Residue replacements in a nanobody against peptide deformylase

The target is peptide deformylase from an unclassified Candidatus Omnitrophota bacterium.

Target sequence: MKLRIHFWGEKILRRKCRRVKDVDDDIRMILGEMYSLMRVSDGIGLAANQAGVDLRLIVIQIKSNIFKLVNPKIIKREGSIKIEEGCLSFPGITLGIKRAGKVWVSSLDENGSPIDIEADGILAVALQHEIDHINGVVFIDRVSFLERLKLKNKLKEIRKMAEHAAQKSEQ

Starting nanobody, numbered sequentially along the chain: QVQLQESGGGLVQAGGSLRLSCVASGRSISDLVMVWFRQAPGKERKFVAAIGSSTINYAESVKGRFTISRDNAKNTVHLQMNSLKPEDTAVYYCHSGRPWHQSDYWGKGTQVTVSS

Modelled complex:
């Protein structure tokens, strides 16, 4: 399976992804390929639908800590933090976004075992960002109408990139 | 490839002020998060302040005394340090990275020494 980054304008980014029923070798392969794609793209996080896969999978790496999560869900939120976010599906766009400062995430790991993650700081922000993706929510949805208007030209350029990337994949 | 160069460090008496500068080359800082860290001898490198395109964050120990700012036209970030204390003595490092990206860059640091 060859994965690529899908950019804003591609329909997959608006899809609410399907739950994984069984964590098998195919799921582990997809998670591994998502991780490789994230790393080659110099990213700290990637959701499956950004890679063209309609499943509830995310990968995140903060420093040496690697998270490959299946069916992740935020079960509790606390506090508030505003940091600068980027997104591999929105090249050249950075946004200050208000998120919960601490989150508790329930998930399965790549072996299908339950795990719970208590996160703050950049990891908490990354978890919220990537879980938004698998719900079809992108970070430009989290800014005001006026802030979104300032992005109009950049978003138009990214849509052109999405069209060219889709054409290259058909070749 | 970003190269960072700090300047403006030196010796100052407690209660005094210093202004640090970090000049970036290799790319525009307009879409980067620029960060000041500091490291006292024998201690871990600690966060001081960060500035992005629309965000500013400070360590609690410097709020109200330090101000981070940026000049995108000069590709430069500043740290205005007022009401300096001996505890602020450290090497101050400039750091940059793109949000949501692994790659980051560090300057060589500039020494700040606050005498009582």
């Amino acid at each position: 399976m060859k994965l690529r980054i899908h950019f804003w304008g591609e329909k997959i980014l608006r899809r609410k992804c399907r739950r994984v029923k069984d964590v098998d070798d195919d799921i582990r392969m997809i998670l591994g390929e998502m991780y490789s794609l994230m790393r080659v793209s110099d990213g700290i996080g990637l959701a499956a639908n950004q890679a063209g896969v309609d499943l509830r999978l995310i990968v995140i790496q903060i420093k040496s800590n690697i998270f490959k999560l299946v069916n992740p869900k935020i079960i509790k939120r606390e506090g508030s933090i505003k940091i600068e976010e980027g997104c591999l599906s929105f090249p050249g766009i950075t946004l200050g976004i208000k998120r919960a400062g601490k989150v508790w995430v329930s998930s399965l790991d790549e072996n299908g075992s339950p795990i719970d993650i208590e996160a703050d700081g950049i990891l908490a922000v990354a978890l919220q960002h990537e879980i938004d993706h698998i719900n079809g929510v992108v970070f430009i949805d989290r800014v005001s109408f006026l802030e979104r208007l300032k992005l109009k030209n950049k978003l138009k350029e990214i849509r052109k990139m999405a069209e060219h990337a889709a054409q290259k994949s058909e070749q | 490839q970003v190269q960072l160069q700090e300047s403006g460090g030196g010796l100052v008496q407690a209660g005094g002020s210093l202004r640090l500068s970090c000049v970036a080359s290799g790319r525009s800082i307009s879409d980067l998060v620029m960060v000041w860290f500091r490291q006292a001898p024998g201690k871990e490198r600690k966060f001081v302040a960060a500035i992005g395109s629309s965000t500013i964050n400070y360590a609690e120990s410097v709020k109200g005394r330090f101000t981070i700012s940026r000049d995108n036209a000069k590709n430069t970030v500043h740290l205005q340090m007022n009401s300096l204390k001996p505890e602020d003595t450290a090497v101050y490092y400039c750091h940059s990275g793109r949000p949501w990206h692994q790659s980051d860059y560090w300057g060589k640091g500039t020494q700040v020494t606050v005498s009582s």

All structures and binding effects described here are computed predictions, not measurements.

What happens with H to R at position 101 and Q to P at position 102? In the nanobody's CDR3, H101 rests on target D42, while Q102 hydrogen-bonds to target D42, G43 and Q61 and lies against I44. Relative to the starting design, our first reference, the pair is expected to hurt greatly. No reliable pose emerges. Proline lacks a backbone NH and may disrupt the pairing with D42, though neither replacement is tested alone.

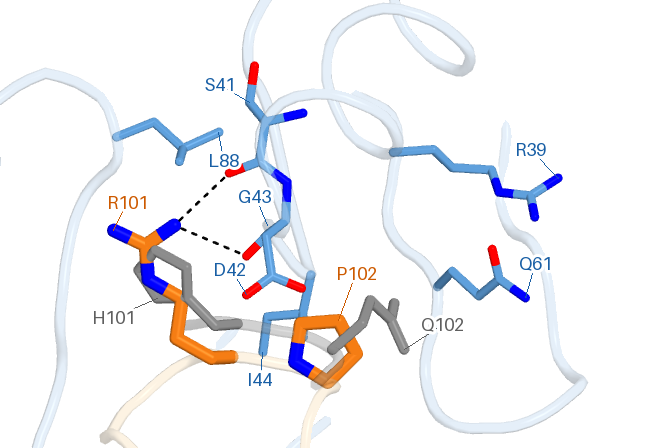
H to R at position 101 and Q to P at position 102 near target D42, G43 and I44, with old side chains gray, new ones orange and target residues blue. Here and below, any dashes link polar atoms that lie close in one sampled model; the description keeps to bonds found in a majority of the models.

How does S to Q at position 53 fare with Q to E at position 102? S53, in CDR2, hydrogen-bonds to target E84, and Q102 to target D42, G43 and Q61. This trial is expected to hurt badly. Q53 only grazes target E84 and T94. E102 keeps the backbone bond to D42 and gains a salt bridge to target R39, but loses G43, I44 and Q61. The bridge apparently cannot repay the losses at both sites.

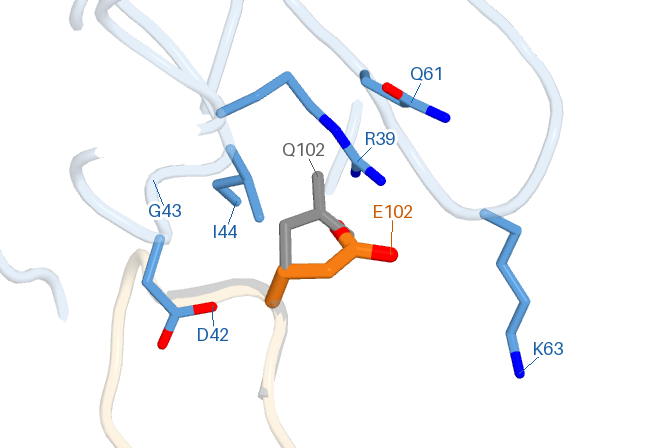
Q to E at position 102, with target R39, D42, G43 and Q61.

What about G to R at position 52 with H to T at position 101? G52, in CDR2, brushes target E84, and H101 leans on target D42. The pair is expected to hurt severely. The model cannot place the nanobody reliably. Arginine might seem suited to a nearby glutamate, but there may be no room for it.

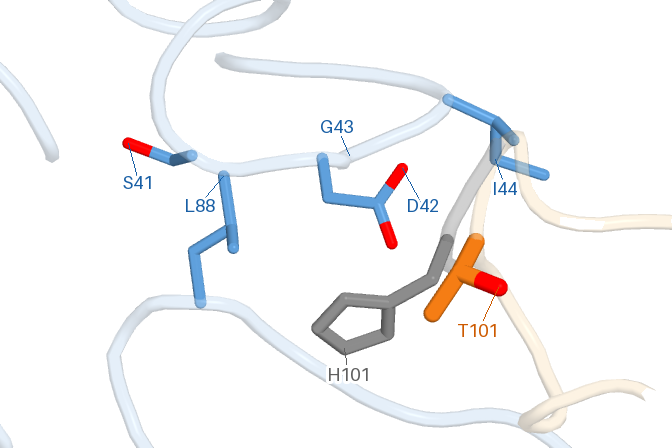
H to T at position 101, with target D42 and L88.

What follows from V to H at position 33 and W to N at position 100? V33, in CDR1, sits against target E84. W100, in CDR3, nestles among target I44, E85, G86, V125, A126 and H129, hydrogen-bonding to E130 and the I44 backbone. Together the replacements are expected to hurt greatly. The pose becomes uncertain, perhaps because asparagine cannot cover the surface that tryptophan does, although position 33 may contribute.

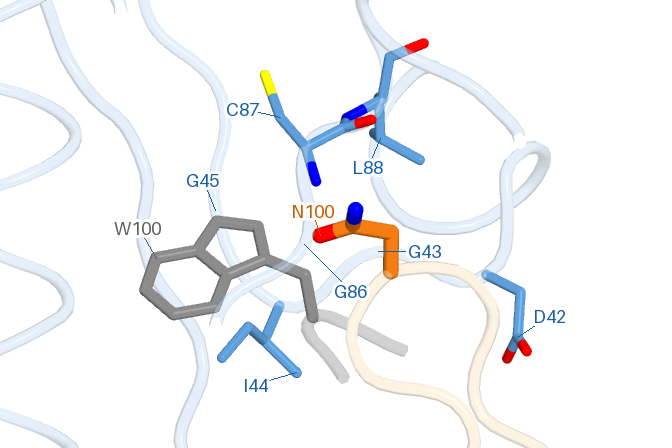
W to N at position 100, laid onto the reference pose near target I44, G86 and C87.

And W to H at position 100 by itself? The tryptophan occupies the pocket lined by target I44, V125, A126 and H129. Even alone, this replacement is expected to hurt badly. No dependable pose results, suggesting that a smaller, more polar ring is a poor substitute in this partly hydrophobic pocket.

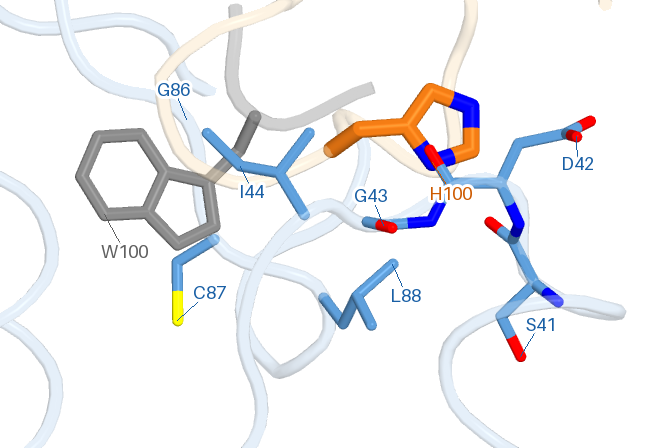
W to H at position 100, with target I44, G86 and C87.

How do S to T at position 53 and P to W at position 99 perform? S53 bonds to target E84, and P99, in CDR3, fits against target E84, E85 and T94. They are expected to hurt severely. The complex has no trustworthy arrangement. Tryptophan could crowd the target strand or unsettle a loop shaped by proline, but the threonine's role remains open.

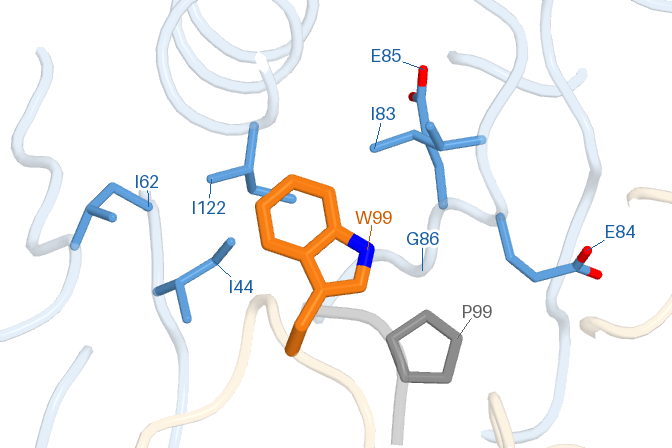
P to W at position 99, laid onto the reference pose near target E84 and E85.

What comes of G to Y at position 97 and S to T at position 103, both in CDR3? G97 has no lasting contact with the target, while S103 hydrogen-bonds to target D42 through backbone and side chain. This pair is expected to help, and it becomes the reference. T103 preserves those bonds and Y97 makes no consistent contact, so the contacts do not explain the gain. A steadier loop is one possibility.

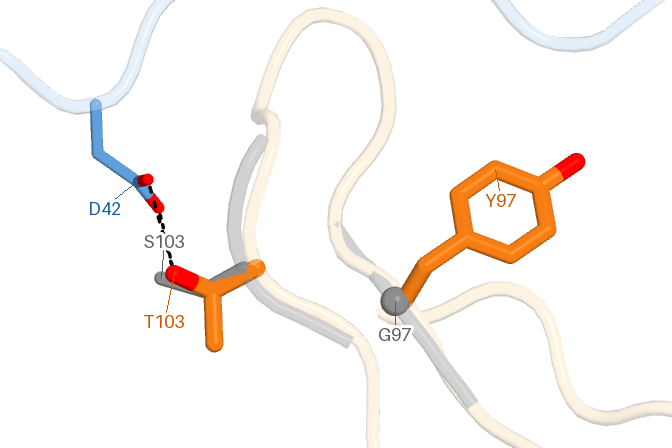
G to Y at position 97 and S to T at position 103, with target D42.

What does D to E at position 31 do? This CDR1 residue skims target G92 and T94. The replacement is expected to help and joins the reference. E31 keeps the negative charge and adds reach, but touches the same residues just as lightly, leaving the benefit unexplained.

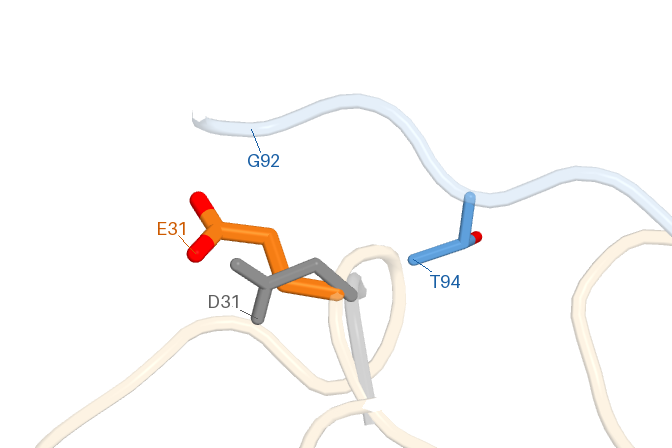
D to E at position 31, with target G92 and T94.

How about S to R at position 30 with W to G at position 100? S30, in CDR1, grazes target T94, and W100 fills its pocket. The combination is expected to hurt. R30 gains a backbone hydrogen bond to T94, while G100 retains only the backbone bond to target I44. The emptied pocket is the likely cost, though the contacts do not show why the setback is milder than with histidine.

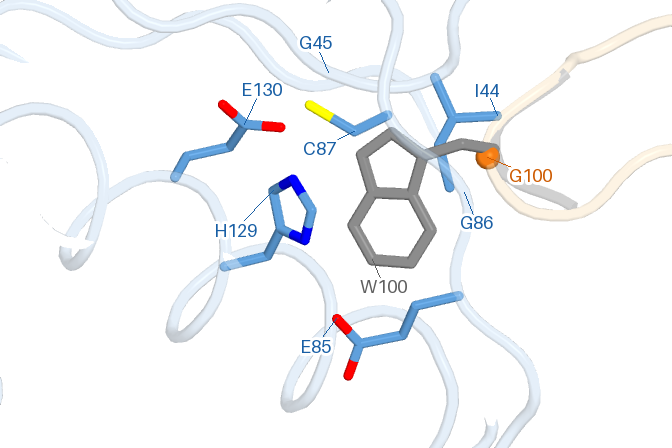
W to G at position 100, with target I44, H129 and E130.

What is the effect of S to V at position 30 and G to D at position 52? These residues lightly touch target T94 and E84, respectively. The trial is expected to hurt greatly. V30 remains peripheral, but D52 presses a negative charge against E84. Nanobody S54 gains a bond to E84, while V33 loses its contact and S53 loses bonds to E84 and T94. Crowding and repulsion are plausible causes.

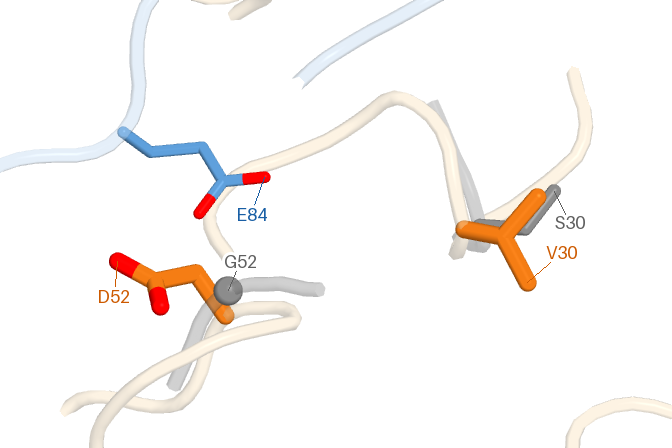
S to V at position 30 and G to D at position 52, with target E84.

Where do S to E at position 53 and H to R at position 101 lead? In the reference, S53 bonds to target E84 and T94, and H101 contacts target D42 and L88. The pair is expected to make little difference, so the reference stays. E53 keeps only its backbone bond to E84, and R101 only the D42 contact. New bonds from nanobody S54 to target E84 and nanobody N57 to target K82 may compensate. Arginine's tolerance here casts more suspicion on the proline in the first trial.

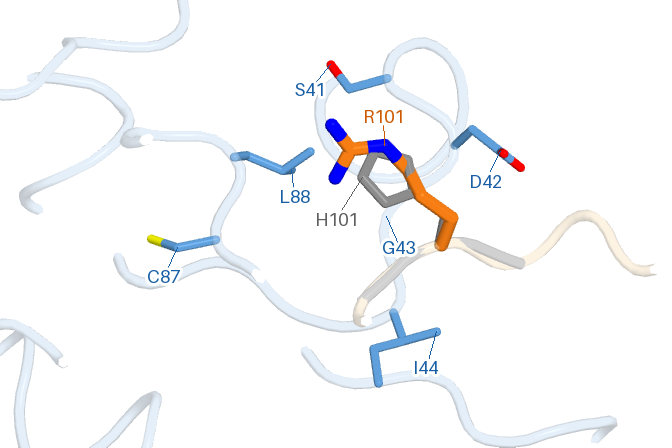
H to R at position 101, with target D42 and L88.

What if G to D at position 52 accompanies S to T at position 53? G52 lies just beside target E84, and S53 bonds to target E84 and T94. This is expected to hurt badly. D52 again brings like charges together, and T53 keeps only a side-chain bond to E84. Nanobody S54 loses bonds to E84 and target G96, and T55 leaves target K82, suggesting that CDR2 as a whole is disturbed.

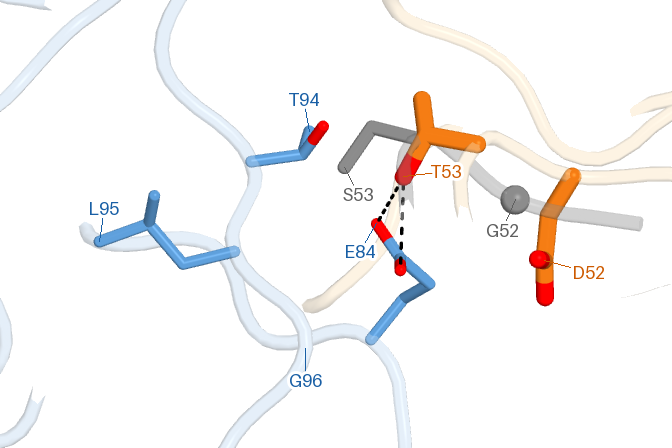
G to D at position 52 and S to T at position 53, with target E84, T94 and G96.

How does H to Y at position 101 combine with Q to N at position 102? H101 rests on target D42 and L88, while Q102 contacts target D42, G43, I44 and Q61. The pair is expected to help and is carried forward as the reference. Y101 keeps both partners, and the shorter N102 retains only the bonds to D42 and G43. Nanobody E31 gains a backbone bond to target T94, S53 takes over the target G96 bond from S54, and T55 leaves target I83. Tyrosine's broader ring or this resettling could be responsible, but neither replacement can be credited alone.

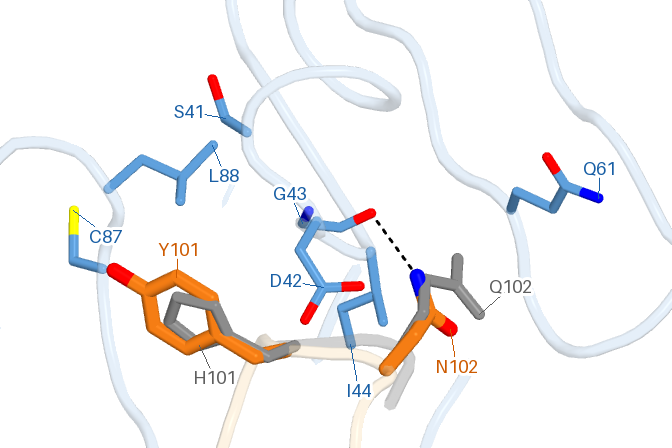
H to Y at position 101 and Q to N at position 102, with target D42, G43, Q61 and L88.

What results from G to D at position 52 with R to N at position 98? G52 brushes target E84, and R98, in CDR3, brushes target G92. They are expected to hurt severely. No reliable pose is found. Aspartate is the likelier cause, given its earlier showings, although position 98 is never varied alone.

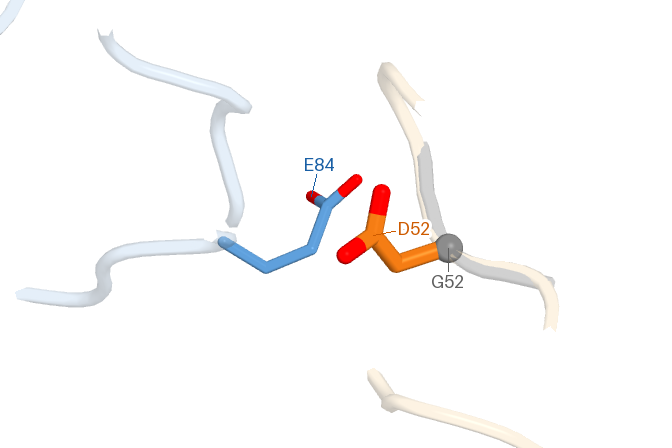
G to D at position 52, laid onto the reference pose near target E84.

What about S to G at both positions 53 and 54? Both serines make backbone bonds to target E84, and S53 also engages the E84 side chain and target T94 and G96. The double replacement is expected to hurt greatly. Only the backbone bonds to E84 survive. Adjacent glycines remove the hydroxyls and probably loosen CDR2.

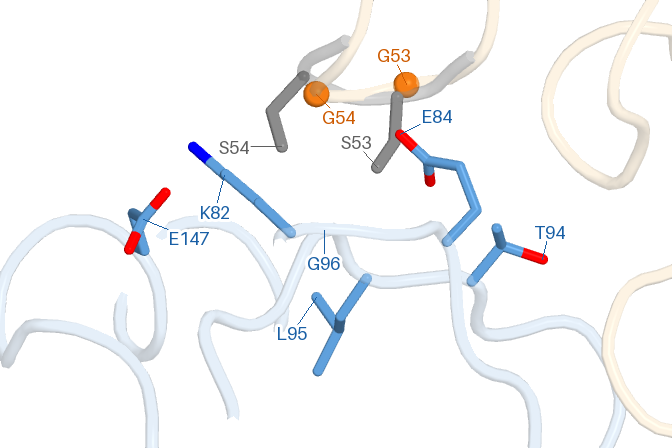
S to G at positions 53 and 54, with target E84, T94 and G96.

How does G to L at position 52 fare alone? The glycine makes only glancing contact with target E84. Leucine is expected to hurt badly. The model finds no convincing pose. Since positive, negative and hydrophobic side chains all accompany large losses here, the constraint is probably space or backbone shape more than charge.

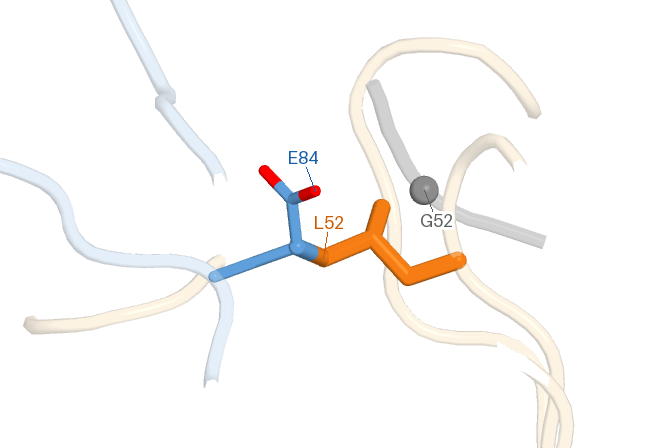
G to L at position 52, with target E84.

What happens with W to H at position 100 and Y to M at position 101? W100 reaches target V125, A126 and H129, while Y101 lies on target D42 and L88. This trial is expected to hurt greatly. M101 keeps both partners. H100 still bonds to target I44 and E130 and adds G45 and C87, but loses E85, V125, A126 and H129, and bonds elsewhere shift. Polar contacts seem unable to replace tryptophan's fit against the helix.

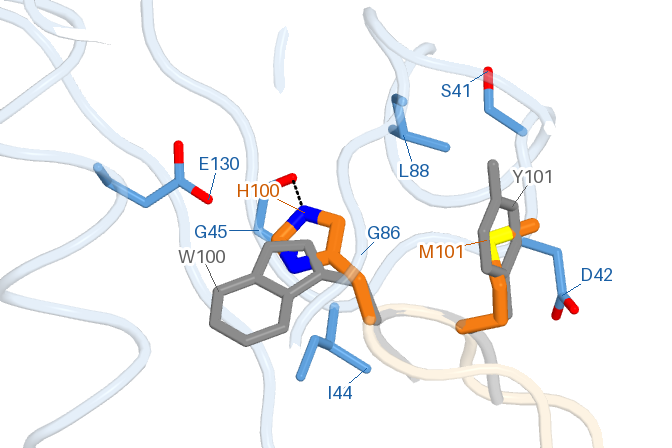
W to H at position 100 and Y to M at position 101, with target D42, I44, L88 and E130.

What does T to N at position 55 do? T55, in CDR2, rests against target K82 and E84 and hydrogen-bonds to E84 through backbone and side chain. The replacement is expected to hurt, and the reference stays. N55 keeps only a side-chain bond to E84, so threonine's branched shape probably fits this strand better.

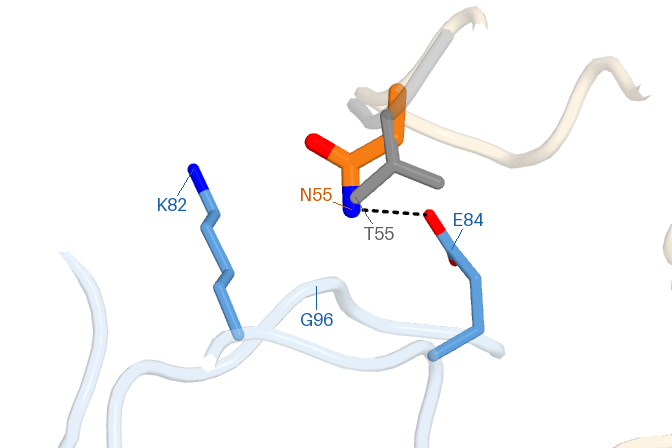
T to N at position 55, with target K82, E84 and G96.

The best design carries E31, Y97, Y101, N102 and T103. It is expected to bind much better than the start, and its interface is modelled with confidence.

Final sequence: QVQLQESGGGLVQAGGSLRLSCVASGRSISELVMVWFRQAPGKERKFVAAIGSSTINYAESVKGRFTISRDNAKNTVHLQMNSLKPEDTAVYYCHSYRPWYNTDYWGKGTQVTVSS

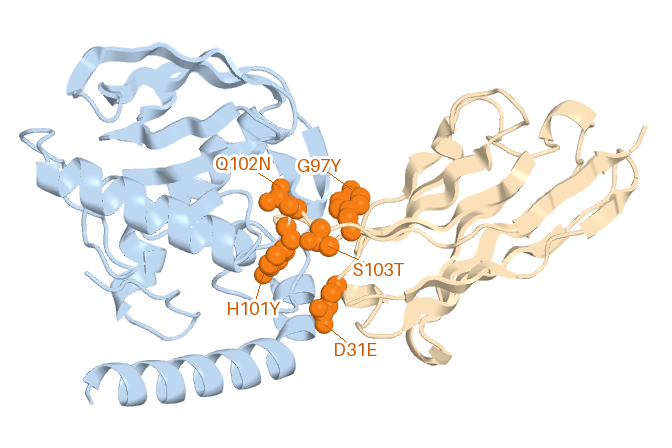
The final complex, with the target pale blue, the nanobody pale orange and side chains that differ from the start as orange spheres.

Against this target, the predictions favor tryptophan at nanobody position 100, filling the pocket between target I44 and the helix bearing V125, A126 and H129. Around target E84, they favor glycine at nanobody position 52 followed by small hydroxyl-bearing residues at 53 to 55, although glutamate at 53 is tolerated in one pairing. Along the target's D42 loop, they favor tyrosine at nanobody position 101 together with asparagine at 102, which keeps the backbone pairing, and a hydroxyl at 103. Glutamate at 31 is also favored, as is tyrosine at 97 paired with threonine at 103, for reasons the contacts leave unclear. The predictions argue against shrinking W100, adding a side chain at 52 or making both 53 and 54 glycine and, less certainly, against bulk at 99 or proline at 102.